The target is glutathione-disulfide reductase.

Target sequence: MLWQVALAEGHALADTLYNNLPRTADHTNVPSAVFTSPPVSCVGYTETQARQVYGEIDVYVSKFTPLRHTLSKRDEKTFMKLIVDRKTDRVVGAHMVGADAPEIIQGVAIAVKCGATKKQFDSTVGIHPSAAEEFVTMRTKRE

Starting minibinder: SADEDDRALLAFFRQILSLYLEAHYYFVISPAPRVDSEEGKERARDLGRRMRRSRALFRRLVAATEARLAARAQ

Computed backbone of the complex, before any changes:
């Protein structure tokens, strides 16, 4: 379940986040979102966790400015990361900073929970134009 | 337990902080595309302010959670 926090400045946001986060020992299959500006959302393992569990991983990153930009009052950049277990090709973590991150990660979370591989991500036809299609076209390994 | 809860929160806050730090580098610090209008320049400055606020928030949350864990370890 996505954990939602109202966007706010200063200590009111901090109090809300601290008091309302799910208190579980394992967050790997629970998608989450924080509604800062820009928002952030994630599902699955971090890089550190994935290295501990799987050893060898591949990390894919993408940064871009979504096409919906031309008349926007804000310059909204997007950052995406996929973490892949090199032995099995499974996507074990997905992370996003940018507009629509909670909505996009919610859909990706189903695939991660089902054990989807990077090959399966790449074979999925992207919806153009959309920011979300970048998750099925990522080509740049950071490592 | 309170320690298990705080370790889970710490892991989450560190995860979010790490994402914001990495994104901040790409959005603000790394060489940006040319910005040739005053509206574009103001949008870039606004994004930078929002990113710094978000980073500062999560730094504080990490520090507070670390302090709680340290206080109980005594």

All structures and changes in binding described here are computational predictions, and none has been checked by experiment.

The first mutant combines Y26E and F27G in binder helix 1, where Y26 rests on target K63 and F79, and F27 lies against target K77, T78 and F79. Computed binding goes down relative to the start. The mutant cannot be placed reliably on the target. Losing both rings probably uncovers F79, and glycine may loosen the helix, but the two effects are not separated.

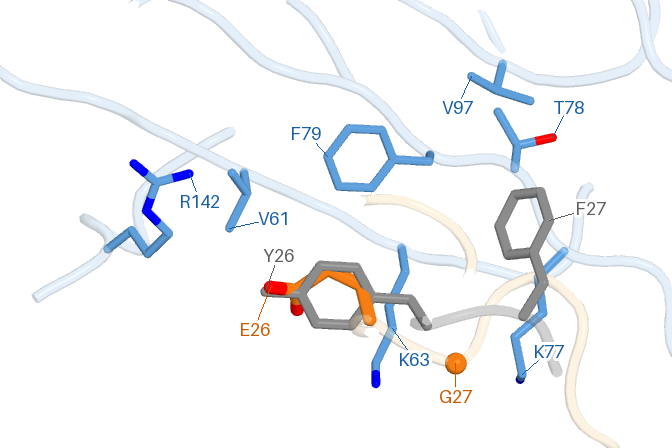
Y26E and F27G near target K63, K77, T78 and F79, with old side chains in gray, new ones in orange and target residues in blue. Only one of the repeated predictions is pictured each time, with dashes for its possible hydrogen bonds; the text follows the consensus of the predictions, so the two can differ.

Q15I replaces a helix 1 glutamine that touches target T46. It is predicted to impair binding. No dependable complex emerges, and the site may prefer a flexible, polar side chain to a branched, nonpolar one.

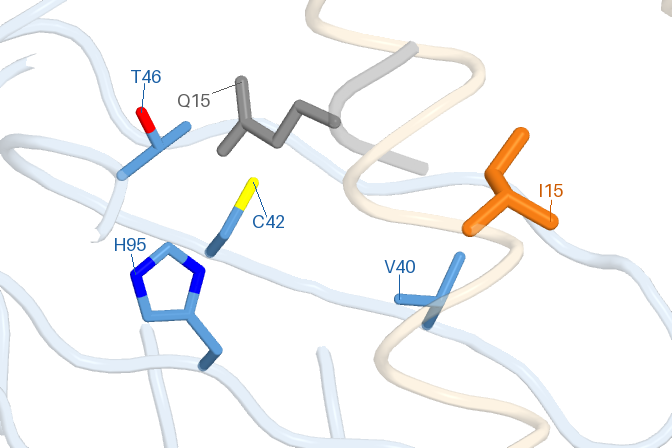
Q15I laid onto the earlier pose, near target V40, T46 and H95.

F27D and R43Q alter both helices. Binder F27 covers target K77 through F79, while binder R43 lies along the target's K73, R74 and D75. The pair is inferior by the score, and its binding mode is unresolved. A short, charged aspartate is plausibly a poor substitute for the ring, though R43Q may contribute.

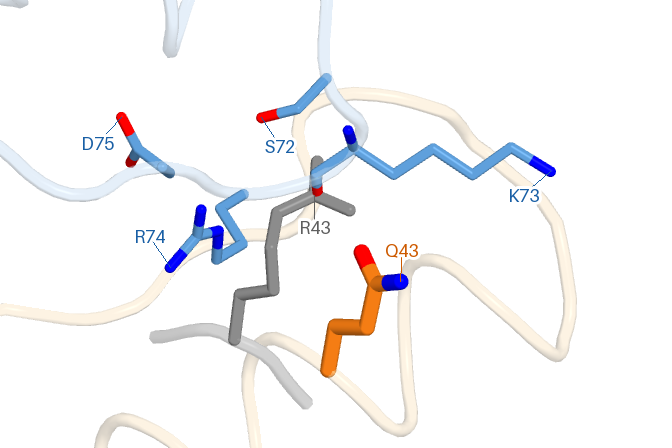
R43Q beside target K73, R74 and D75.

L57V shortens a helix 2 side chain that meets target L13. Computed binding is about unchanged, and the start remains the incumbent. The valine touches target L7 as well as L13, suggesting that either aliphatic residue suits this nonpolar patch.

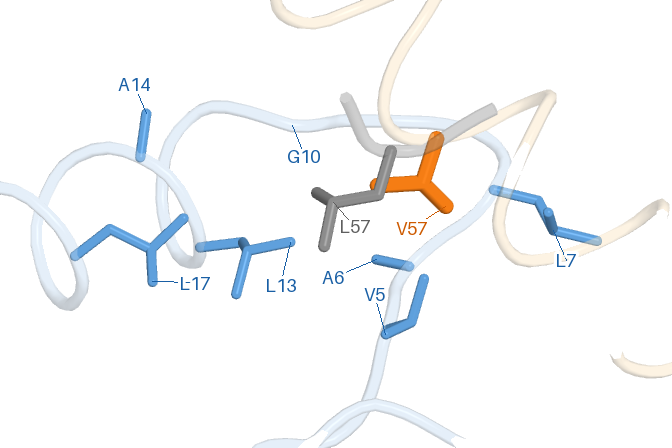
L57V near target L7, L13 and L17.

Y26E and F27L together replace the binder rings that contact target K63 and K77 through F79. Computed binding goes up, and this mutant becomes the incumbent. E26 forms a salt bridge with target K63 while staying against F79. L27 keeps the phenylalanine's partners, reaches K63 and makes a backbone hydrogen bond to target K77. Charge pairing with preserved packing likely explains the gain, although neither mutation is tested alone.

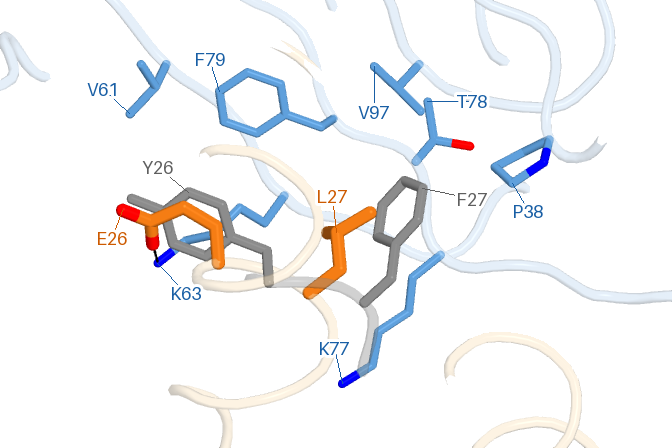
F27L and Y26E with target K63, K77, T78 and F79.

R50K changes a helix 2 arginine that leans on and hydrogen-bonds to target S37 and pairs with target E76. The mutation is predicted to impair binding severely, and the model settles on no clear placement. Lysine keeps the charge, so arginine's reach and hydrogen-bonding geometry probably matter.

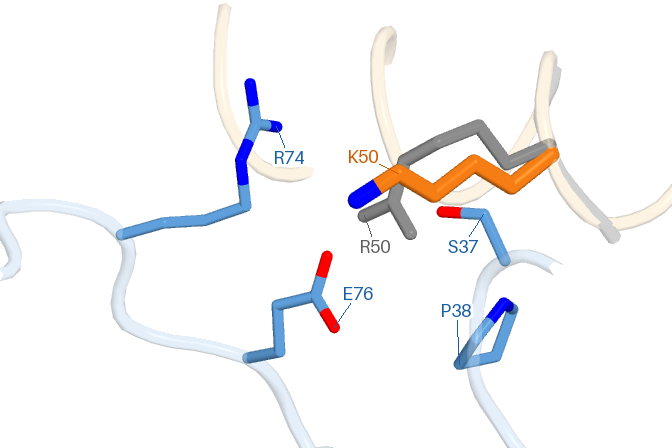
R50K laid onto the earlier pose, near target S37 and E76.

Q15H and E22N both fall in helix 1. Q15 touches target T46, while E22 rests on target F79 and bridges to K81 and R142, close to the like-charged E47. By the score, the mutant is inferior to the incumbent. The binder shifts: H15 keeps T46 and hydrogen-bonds to target H95, N22 retains only F79, and binder L19 leaves target V97. The lost salt bridges may outweigh the new bond.

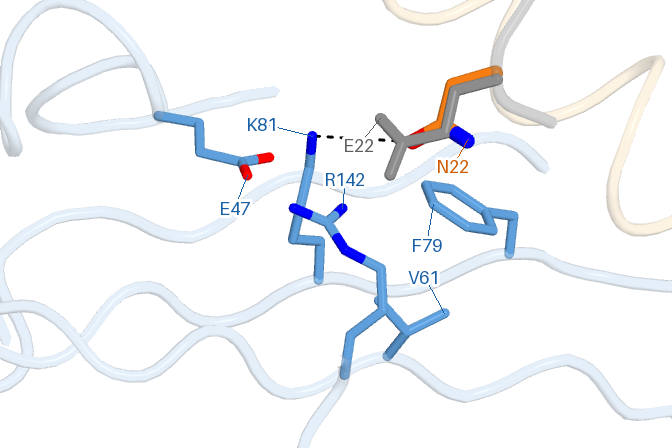
E22N among target E47, F79, K81 and R142.

Y20S replaces a helix 1 tyrosine that hydrogen-bonds to target T36 and the P38 backbone and nestles against target P38, V40 and V97. Computed binding goes down sharply. The new contacts are uncertain, but serine is presumably too small and polar to fill this space.

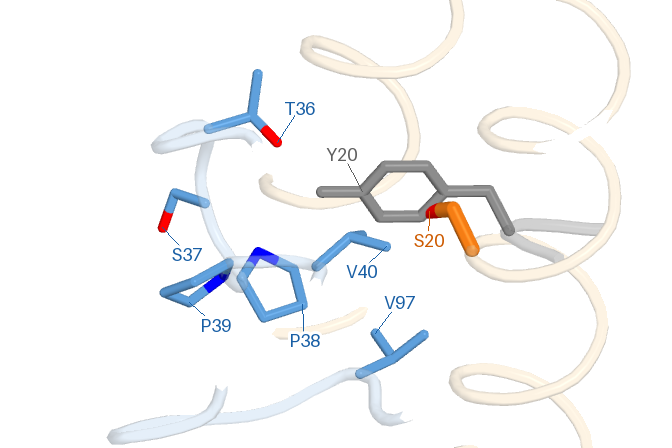
Y20S laid onto the earlier pose, near target T36, P38, V40 and V97.

E22Q neutralizes the binder glutamate that pairs with target K81 and R142. This mutant is far inferior by the score and lacks a trustworthy pose. Since glutamine is nearly the same size, the negative charge appears to be what counts, despite target E47 nearby.

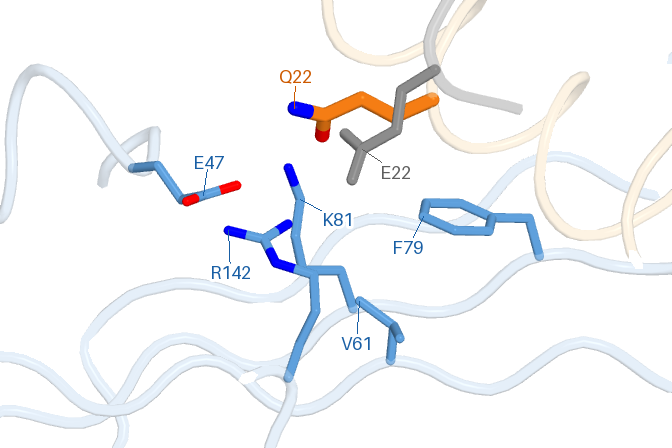
E22Q laid onto the earlier pose, near target E47, K81 and R142.

R68I lies late in helix 2, where the arginine has no consistent target partner. It is predicted to impair binding greatly. The complex is poorly defined, and the contacts do not explain the loss.

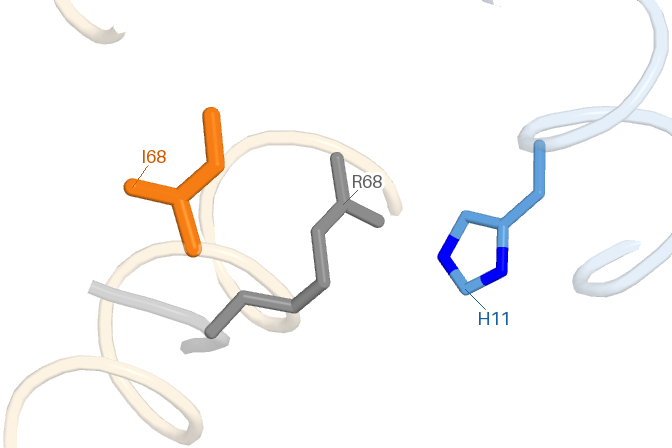
R68I laid onto the earlier pose, near target H11.

E22N and E26D shorten the binder glutamates flanking target F79, the first paired with target K81 and R142 and the second with K63. Computed binding goes far down, with no reliable arrangement of the chains. Losing the charge at 22 would fit the E22Q result, and aspartate at 26 may also fall short of K63.

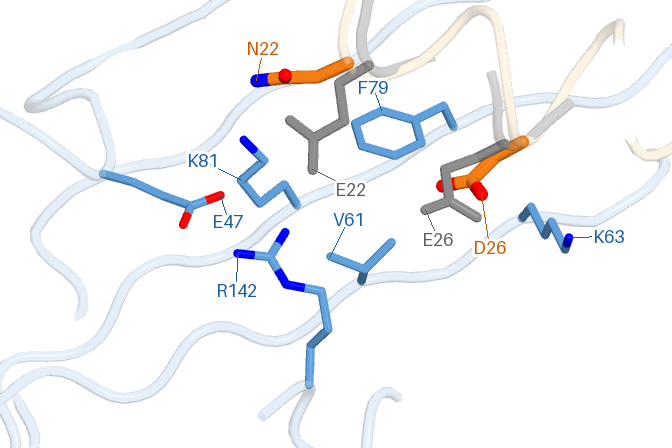
E22N and E26D with target K63, F79, K81 and R142.

F12V removes a helix 1 ring seated among target L17, L21, S32 and V34. The score rates it far inferior. Its position on the target is unclear, but valine probably cannot span this largely nonpolar patch.

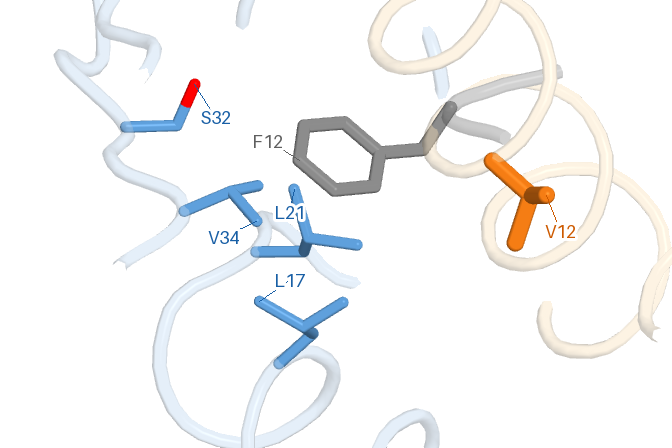
F12V laid onto the earlier pose, near target L17, L21, S32 and V34.

L27A trims the binder leucine that contacts target K63 and K77 through F79, with a backbone hydrogen bond to K77. Computed binding goes down steeply, and no convincing complex forms. Alanine suits a helix well, so missing side-chain bulk is the likelier cause, consistent with the mutants carrying glycine or aspartate here.

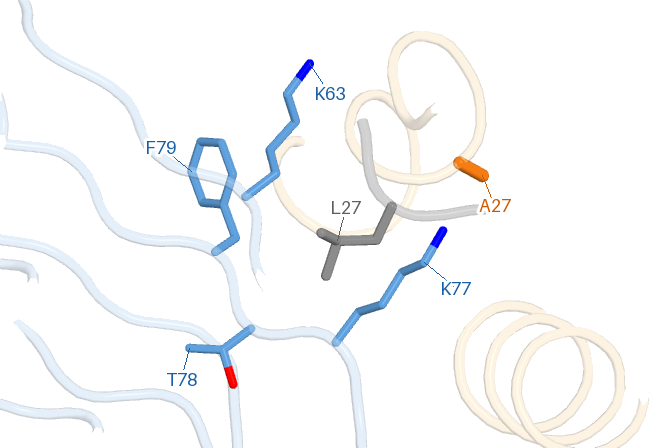
L27A laid onto the earlier pose, near target K63, K77, T78 and F79.

L9R puts a long, charged side chain early in helix 1, where leucine sits against target Y18. It is predicted to improve binding greatly and joins Y26E and F27L in the incumbent. The arginine only grazes Y18 in this model, so its contacts do not account for the gain. A partly exposed position may simply suit a polar residue.

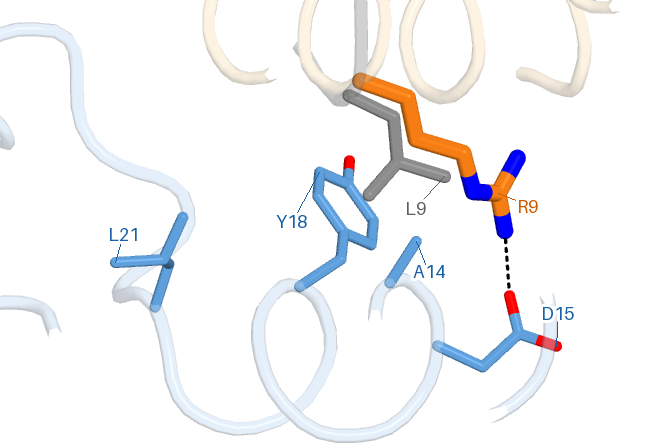
L9R near target D15, Y18 and L21.

R50I and R60I replace two helix 2 arginines. R50 engages target S37 and E76, whereas R60 has no lasting contact. The mutant is far inferior by the score and cannot be positioned with confidence. Isoleucine's side chain offers neither a hydrogen bond nor a charge, and R50K also points to position 50, but a cost from R60I cannot be excluded.

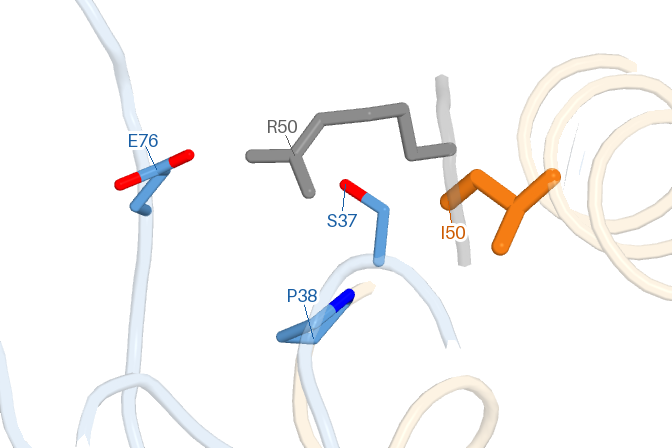
R50I beside target S37, P38 and E76.

D36T changes an aspartate in the binder's connecting loop that makes no regular contact with the target. Computed binding goes up, and the mutation is carried forward. The threonine has no steady partner either, but binder F13 now meets target L17. The effect may be indirect, perhaps through how the loop sets the helices.

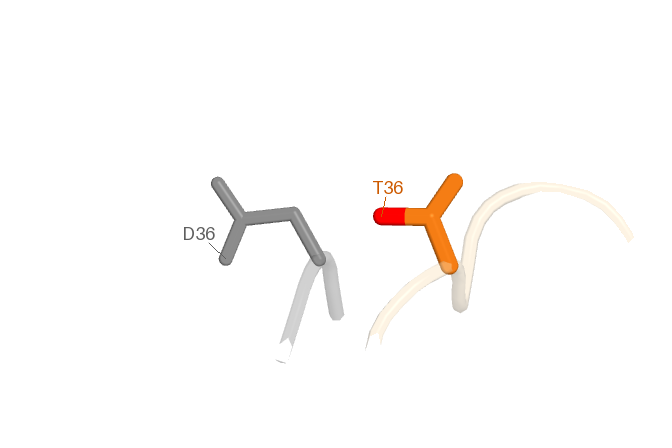
D36T in the binder loop, with no target residue close enough to draw.

F12V is now made in the incumbent carrying L9R and D36T, where F12 touches target L21, S32 and V34. Once more it is predicted to impair binding severely. Valine keeps only L21, and binder L19 loses target V40, supporting the idea that position 12 needs a large side chain.

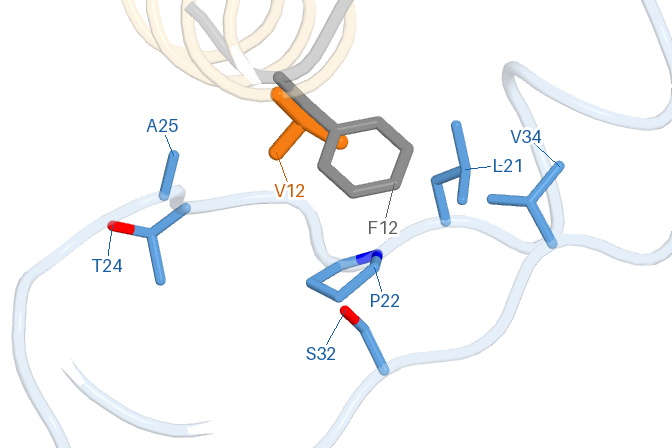
F12V with target L21, S32 and V34.

Y20L comes with A44L. Binder Y20 hydrogen-bonds to target T36 and P38 and contacts P38, V40 and V97, while A44 in helix 2 has no persistent partner. Computed binding stays about level, so the incumbent is retained. L20 touches only V40, and L44 remains unengaged. Binder M51 gains target V97, binder S54 trades its hydrogen bond to the target S37 backbone for contact with target T36, and binder L27 loses its bond to target K77. Set beside Y20S, this suggests that nonpolar bulk and some repacking can offset the tyrosine's hydrogen bonds, though A44L may play a part.

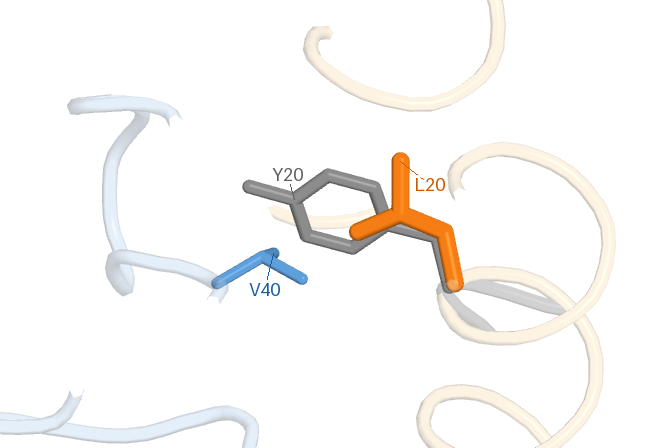
Y20L near target V40, with the old binder laid onto the new pose.

L47E introduces an acid in helix 2 where leucine rests on target P38. Computed binding goes down by a wide margin. The glutamate lies against target E76, binder L19 loses target F79 and V97, and binder L27 loses its hydrogen bond to target K77. Repulsion between the two acids probably disturbs the wider interface.

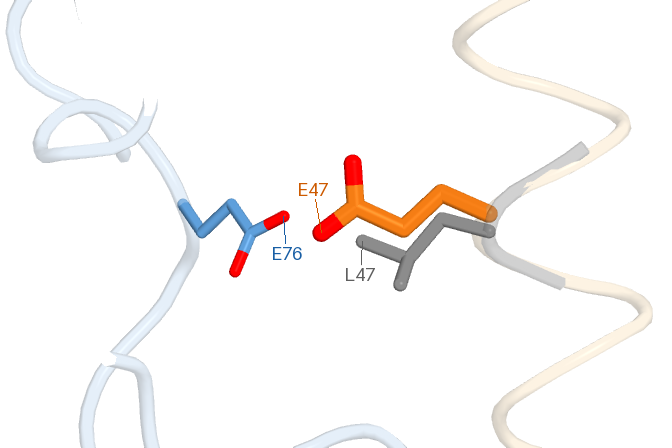
L47E beside target E76, with the old binder laid onto the new pose.

The best design overall carries L9R, Y26E, F27L and D36T. It is far superior to the start by the score, and its interface is predicted with confidence.

Final sequence: SADEDDRARLAFFRQILSLYLEAHYELVISPAPRVTSEEGKERARDLGRRMRRSRALFRRLVAATEARLAARAQ

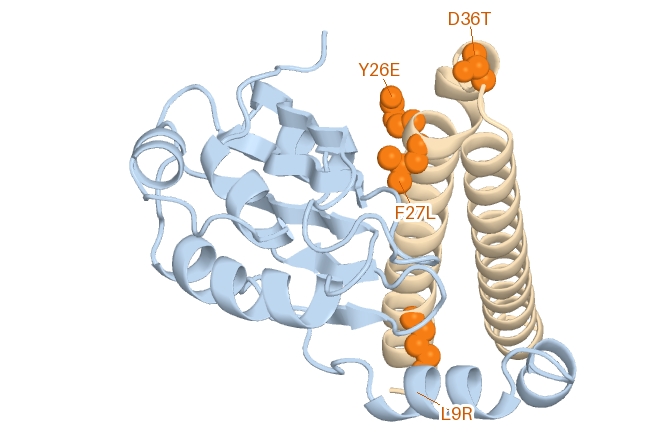
The final complex, with the target in pale blue, the binder in pale orange and side chains that differ from the start as orange spheres.

Against this target, the predictions favor a first helix with substantial nonpolar side chains beside well-placed acids. Binder position 12 prefers a large residue such as phenylalanine against target L21, S32 and V34. Position 20 needs bulk against target V40, with tyrosine adding hydrogen bonds and leucine tolerated alongside A44L. Around target F79, the favored set is binder E22 for target K81 and R142, binder E26 for target K63, and binder L27 along target K77 and T78. Glutamine is preferred to isoleucine at 15.

On helix 2, the predictions favor arginine at 50 beside target S37 and leucine at 47 on target P38, while 57 accepts leucine or valine. They also favor threonine at binder position 36 and arginine at 9 and 68, for less clear reasons. In the final model both arginines touch target Y18, and R9 hydrogen-bonds to its backbone. The changes to avoid, as modelled, are small side chains at 12, 20 or 27, loss of the charge at 22, replacement of R50 even by lysine, and an acid at 47 facing target E76.